A glutamate projecting from a helix is the most distinctive residue of this site on the HTH hxlR-type domain-containing protein from Actinomycetes. Around it lie small and hydrophobic side chains, a stretch of β-strands and several arginines. The binder was a nanobody (VHH), numbered sequentially along its chain, as was the target, rather than by an antibody scheme. All structures and effects on binding were computed, not measured, and may be mistaken.

Target sequence: MTEAVSTAVDEDDCHRILRAIAIIGIRWTGPILLAGARGARRFKEYRALVPGISDPQLTLRLKQLQERGLIARTVVPSTPVRITYALTPDGEELIAALQPLADWSGRNLRHRNA

Starting nanobody: QVQLQESGGGLVQPGGSLRLSCSASGSTSSIYQVGWYRQALGKQRELVANILSVGLIFYIDSVKGRFTISRDNAKNMVYLQMNSLKPEDTAVYFCNAITVTSGRYPIVYEYWGQGTQVTVSS

This is the structural model for those sequences.
Amino acid sequence: MTEAVSTAVDEDDCHRILRAIAIIGIRWTGPILLAGARGARRFKEYRALVPGISDPQLTLRLKQLQERGLIARTVVPSTPVRITYALTPDGEELIAALQPLADWSGRNLRHRNA
Amino acid sequence: QVQLQESGGGLVQPGGSLRLSCSASGSTSSIYQVGWYRQALGKQRELVANILSVGLIFYIDSVKGRFTISRDNAKNMVYLQMNSLKPEDTAVYFCNAITVTSGRYPIVYEYWGQGTQVTVSS
């Protein structure tokens, strides 16, 4: 796709930013990735670390994150067979990229003059 | 294709310290996350600490300020320095490593050591 001529803001940078926002803005995505960073592997562990999520929502979000390459689903050969979900390196990079944003939000969106 | 071996466990009095070591061998260049987990008798295995590929470190609340995880990539070693040990820290401690395959559809593999016993009692 040929990029349009930029007026003031690099349109390619804008598209990259908007794509990232679309991913992290999906409800539950941030908490699920953080749970993985905190060592969650099994479905029940994610559920415990993400209060309020329903099983169908967690199932859907884990599938979407897997399709995006942020979480990998692995079958552990055991009896009974176990399924684990772990952050990929891309998922870890995304969590790390969110730390400065979270820090900024804590400083700038917290109201101290109530 | 990764083998992990823990060492450094033992019996220690409350308030004491131990340093656990985990030696990684095999296809170690693909390791991108390392961690320590523990399993107390009759309980499920739980995370203690991990180091993500990007350098972020997480600890469970009960060990924060007392335990320190570190990694020496040149030596393929992972360490857990445990200070101010309490009886509730008694468990088998397991080293964990996560690897990833390269390519369009990466696969993540999880590896565990056999564990080392830590016992904190007076």

In the starting model, that glutamate, target E92, accepted hydrogen bonds from binder Q33 and S53. The nanobody's CDR2 lay over target A37, R38 and A96, while CDR3 reached the strand residues A72 and T74. A script chose the changes, all in the nanobody, and each step was compared with the baseline, the best design up to that point.

## Step 1: positions 53, 108 and 110

S53D/V108L/E110D greatly reduced predicted binding, and no reliable pose emerged. Binder S53 had hydrogen-bonded to target E92, so aspartate probably brought like charges together. V108 had rested against target A72, and shortening E110 may have strained its salt bridge with target R41. The three effects could not be separated.

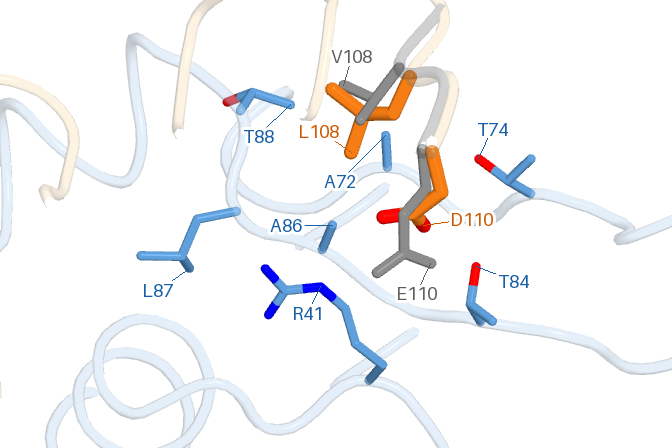
V108L and E110D laid onto the earlier pose near target R41, A72 and T74, with old side chains gray, new ones orange and target residues blue. Throughout, dashed lines are the polar contacts of just the one model drawn; the discussion ignores those that don't recur across predictions.

## Step 2: positions 52, 58 and 100

The predicted effect of L52P/F58Y/V100L was strongly negative, leaving the nanobody's placement uncertain. Binder L52 had contacted target A37 and E92, F58 had covered A37 and R38, and V100 had met P89. Proline restricts the backbone and may have distorted CDR2, although it was not tested alone.

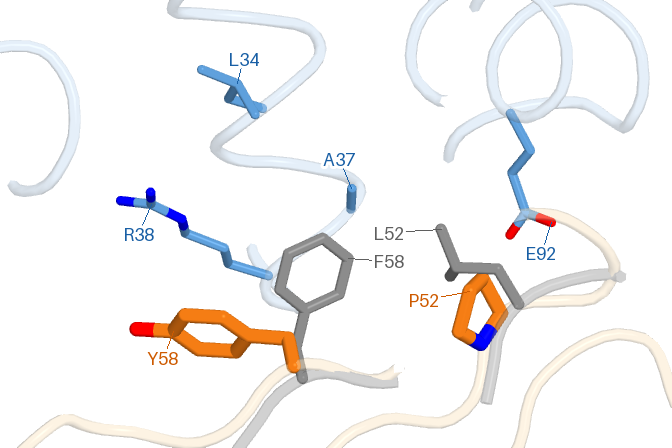
F58Y and L52P beside target L34, A37, R38 and E92.

## Step 3: positions 53, 58 and 108

S53N/F58Y/V108I improved predicted binding and became the baseline. Isoleucine kept valine's contact with target A72 and its backbone hydrogen bond to T74, while extending across T84, Y85 and A86. Binder Y58 added a contact with target L34. N53 retained only the backbone bond to target E92, but binder Y32 and V54 gained bonds to that glutamate. Broader coverage of the strands plausibly helped, though the gain belonged to the set.

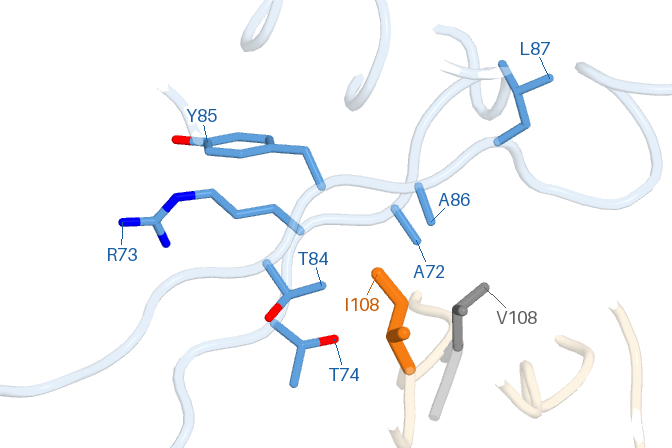
V108I among target A72, T74, T84, Y85 and A86.

## Step 4: position 33

Q33M alone reduced predicted binding sharply and gave no dependable complex. This CDR1 glutamine had donated a hydrogen bond to target E92. Methionine is similar in size but cannot donate such a bond, which suggested that the carboxylate needed a polar partner here.

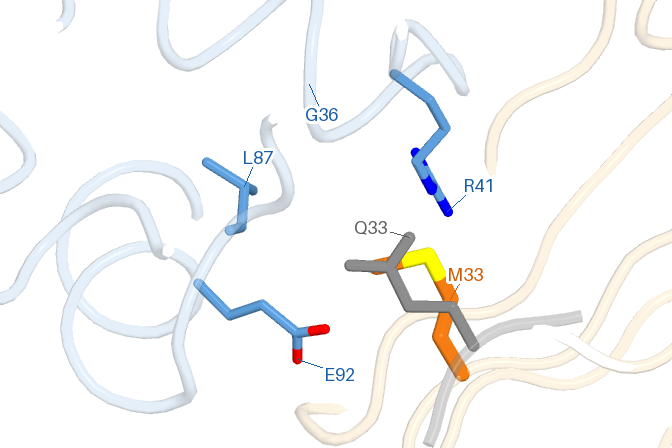
Q33M near target R41, L87 and E92.

## Step 5: positions 32, 56 and 108

With Y32F/L56F/I108V, predicted binding was reduced. Losing the hydroxyl at binder position 32 removed hydrogen bonds to target T88 and E92. F56 contacted target L34 and A37 instead of I95 and A96, while binder Y58 lost its hold on L34 and A37. Valine at 108 no longer reached target T84 or Y85. Any of these shifts could have contributed.

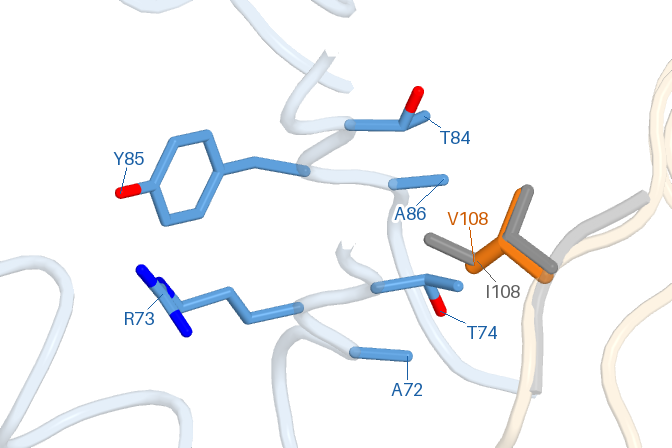
I108V against target A72, T84, Y85 and A86.

## Step 6: positions 56, 58 and 98

L56P/Y58E/I98V had a large negative predicted effect, and the complex could not be modelled with confidence. Binder L56 had met target I95 and A96, Y58 had covered L34, A37 and R38, and I98 had leaned on R41. Glutamate might seem suited to an arginine, but all three changes removed nonpolar surface, and proline may also have disturbed CDR2.

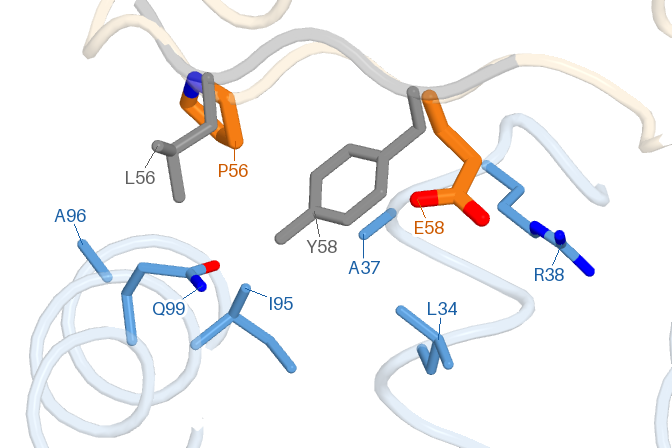
Y58E and L56P laid onto the earlier pose near target L34, A37, R38, I95 and A96.

## Step 7: position 50

N50T reduced predicted binding. The CDR2 asparagine had hydrogen-bonded to the backbone of target A37 and contacted R38 and G39, whereas threonine only grazed them. Its polar group sits closer to the main chain and probably fell short. The salt bridge from binder E110 to target R41 also disappeared.

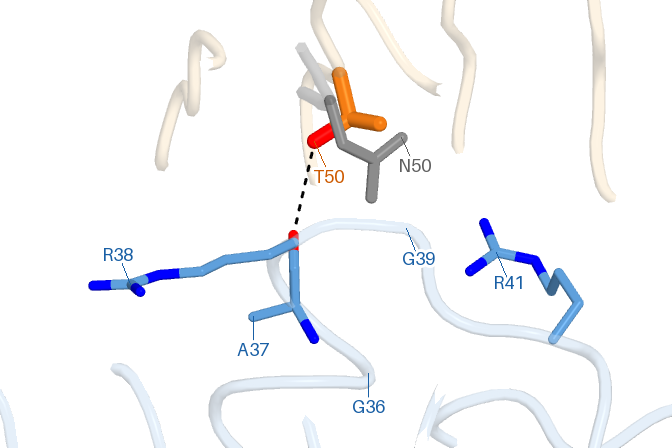
N50T facing target A37, R38 and G39.

## Step 8: positions 106 and 108

Predicted binding was much reduced by P106Y/I108Y, with no trustworthy pose. Binder P106 had only brushed target A72, T74 and T88, while I108 had fitted against the strands. Two aromatic rings may have crowded this surface, or losing proline may have altered the shape of CDR3.

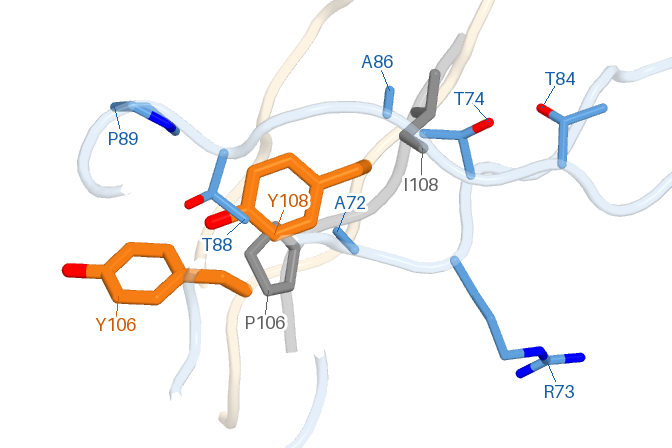
I108Y and P106Y near target A72, T74, A86 and T88.

## Step 9: position 108

The predicted effect of I108L was negative. Leucine kept target A72 and A86 and reached T88, but lost T84, Y85 and the backbone hydrogen bond to T74. Since the two residues are isomers, shape was the likely cause: β-branched isoleucine favors an extended backbone, which suits bonding to a strand.

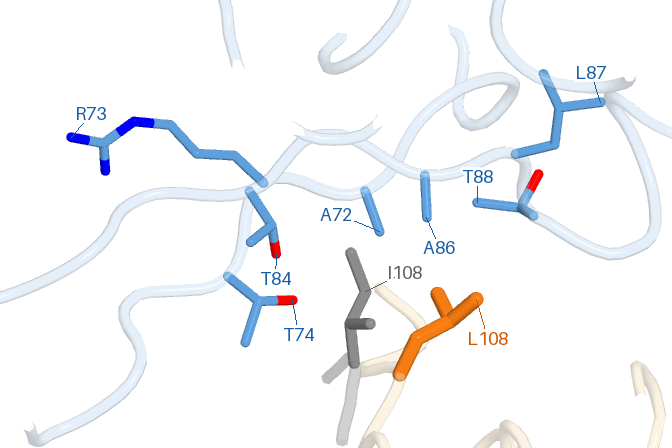
I108L beside target A72, T74, T84, A86 and T88.

## Step 10: positions 58, 96 and 100

Y58L/N96V/V100R greatly reduced predicted binding and left the binding orientation unresolved. The change at binder 58 removed the ring covering target L34, A37 and R38. Binder N96 and V100 had made only glancing contact with target R41 and P89, respectively. A lost ring or a bulky new charge might each have been responsible.

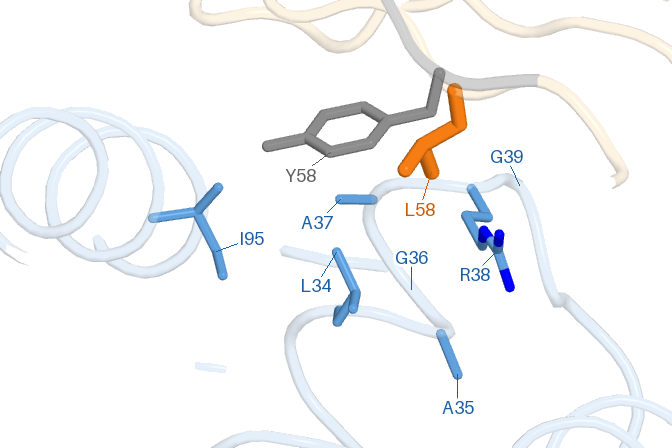
Y58L laid onto the earlier pose near target L34, A37 and R38.

## Step 11: positions 53 and 59

For N53S/Y59W, the predicted effect was negative. Serine restored a side-chain hydrogen bond to target E92, and binder Y32 regained one to the backbone of target L87. Y59 had scarcely reached target R38, and W59 made no lasting contact, while binder Y58 lost target L34. These contacts did not clearly explain the result.

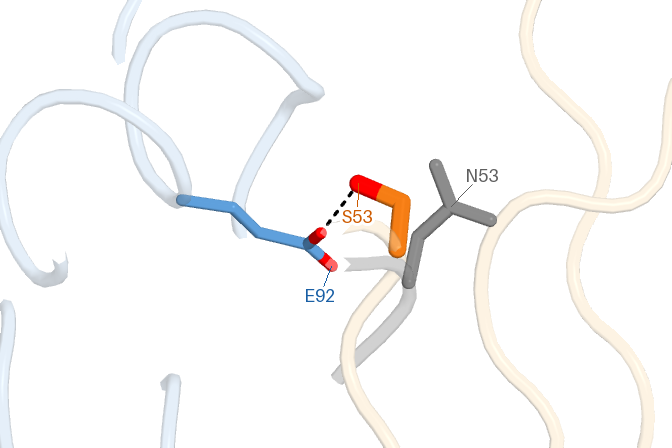
N53S next to target E92.

## Step 12: position 33

Q33R reduced predicted binding by a large margin, and no convincing pose was found. Arginine could in principle replace glutamine's hydrogen bond to target E92 with a salt bridge. However, target R41 lay close by, so the longer, positive side chain may have met both crowding and repulsion.

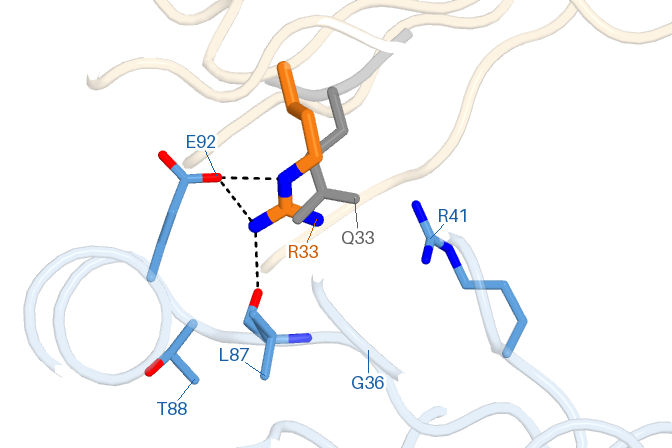
Q33R near target R41, L87 and E92.

## Step 13: position 50

N50H improved predicted binding and was carried forward. Histidine kept the contact with target G39, but asparagine's contact with R38 and bond to the A37 backbone were not seen in this comparison. Binder Y37 also lost a bond to target G39, and binder Y58 lost target L34 and A37. The contacts therefore did not account for the gain, though a polar ring may fill this space better.

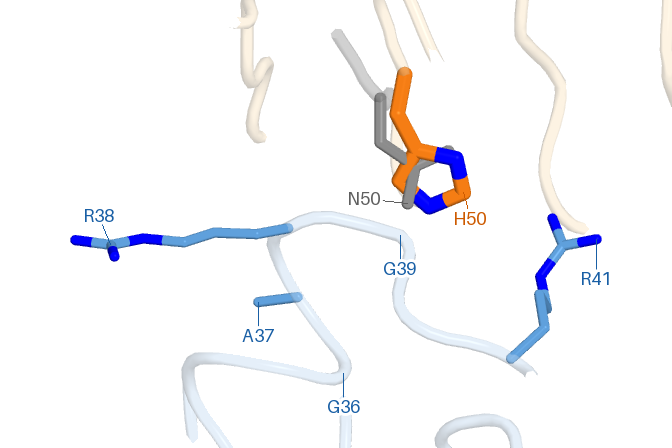
N50H facing target A37, R38, G39 and R41.

## Step 14: positions 33, 58 and 98

Q33R/Y58F/I98L had a strongly negative predicted effect. Binder R33 formed a salt bridge with target E92 and bonded to the G36 backbone, but sat close to the like charge of R41, supporting the reading of step 12. F58 contacted target A37 as well as R38, and L98 stayed against R41. Elsewhere, binder Y32 lost its hydrogen bonds to target T88 and E92, and H50 lost G39.

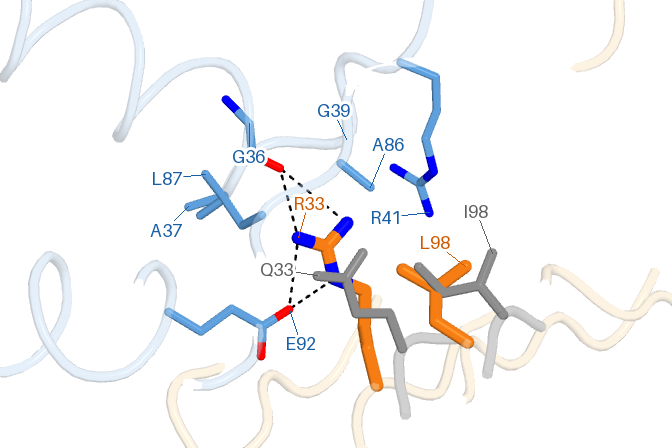
Q33R and I98L around target G36, R41 and E92.

## Step 15: positions 32 and 56

Predicted binding was greatly improved by Y32G/L56W, which became the baseline. Where leucine had touched only target A96, tryptophan spread across L34, A37, R38 and I95 and hydrogen-bonded to Q99. Glycine gave up tyrosine's bonds to target L87, T88 and E92, but binder Q33 now bonded to the L87 backbone and lay against E92. The indole probably suited this mostly nonpolar patch with its polar edge, and glycine may have made room for Q33; neither change was isolated.

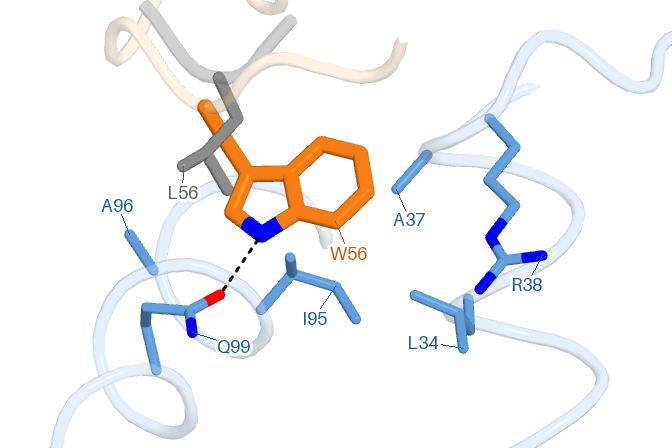
L56W among target L34, A37, R38, I95 and Q99.

## Step 16: positions 33, 50 and 105

Q33R/H50N/Y105R reduced predicted binding. Binder R33 lost glutamine's bonds to target L87 and E92 and again approached R41. In this baseline, H50 had bonded to the target A37 backbone and R41 and contacted R38 and G39; asparagine kept only A37 and R38. Neither residue at binder 105 engaged the target steadily. The result agreed with the earlier single changes at 33 and 50.

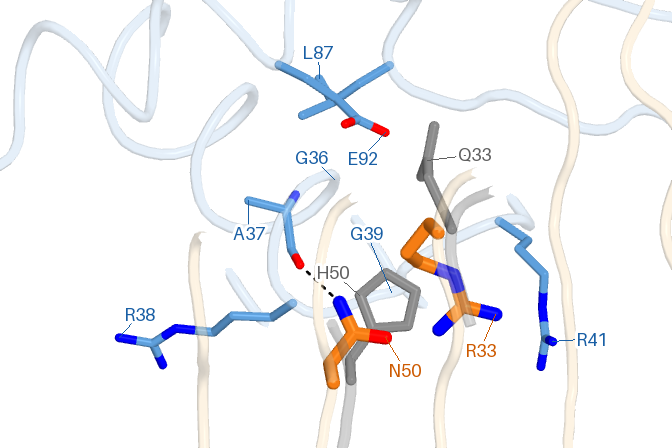
H50N and Q33R near target A37, R41, L87 and E92.

## Step 17: positions 56 and 98

The predicted effect of W56F/I98F was negative. Binder F56 kept target L34 and A37 but lost R38, I95 and the bond to Q99, as might be expected of a smaller ring with no donor. F98 contacted target R41 as isoleucine had, while binder H50 lost its bond to that arginine. Either change could have been costly.

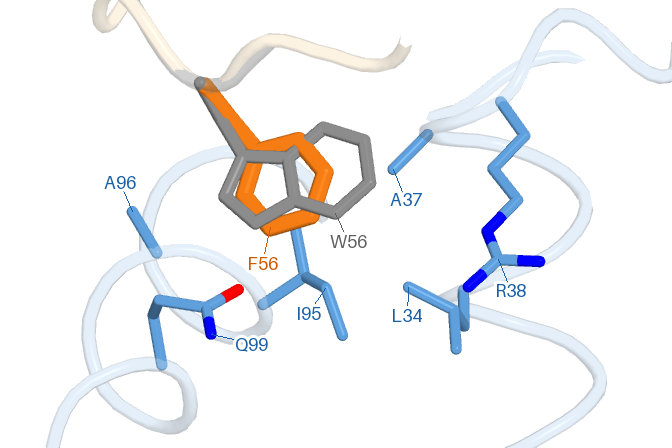
W56F beside target L34, A37, R38, I95 and Q99.

## The resulting design

The best design came from step 15 and carried Y32G/N50H/S53N/L56W/F58Y/V108I. Its predicted binding was greatly improved over the start, and its interface was modelled with confidence.

Final nanobody: QVQLQESGGGLVQPGGSLRLSCSASGSTSSIGQVGWYRQALGKQRELVAHILNVGWIYYIDSVKGRFTISRDNAKNMVYLQMNSLKPEDTAVYFCNAITVTSGRYPIIYEYWGQGTQVTVSS

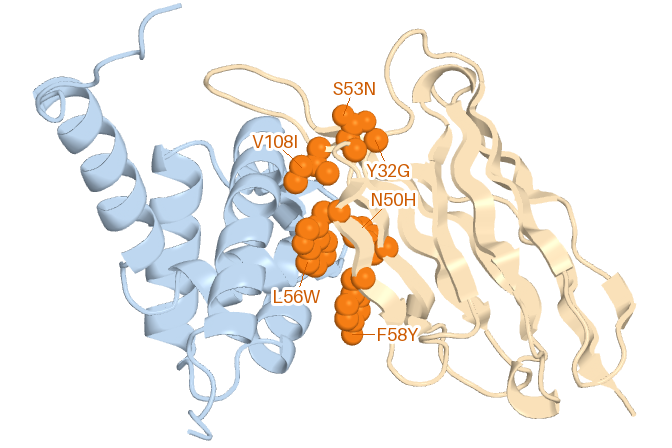
The whole final complex, with the target pale blue, the binder pale orange and side chains that differ from the start as orange spheres.

## What the target asked of a binder

Around target E92, the predictions favored neutral hydrogen-bond donors: glutamine at binder 33 and the backbone of N53 and V54, with L52 alongside. Histidine was preferred at binder 50, where a polar side chain with enough reach met target A37 to G39 and R41. The best design placed tryptophan at 56, covering target L34, A37, R38 and I95 and bonding to Q99, with glycine at 32 and an aromatic ring at 58 against target R38.

On the target's strands, the predictions favored β-branched isoleucine at binder 108, with its backbone bonded to T74. Binder I98, V100 and P106 supplied supporting contacts, and E110 ended in a salt bridge with target R82.

The clearest changes to avoid, each tested alone, were methionine or arginine at binder 33, threonine at 50 and leucine at 108. Proline in CDR2, acidic residues at 53 or 58, and tyrosines at 106 and 108 were also disfavored in the predictions, though only in combination with other changes.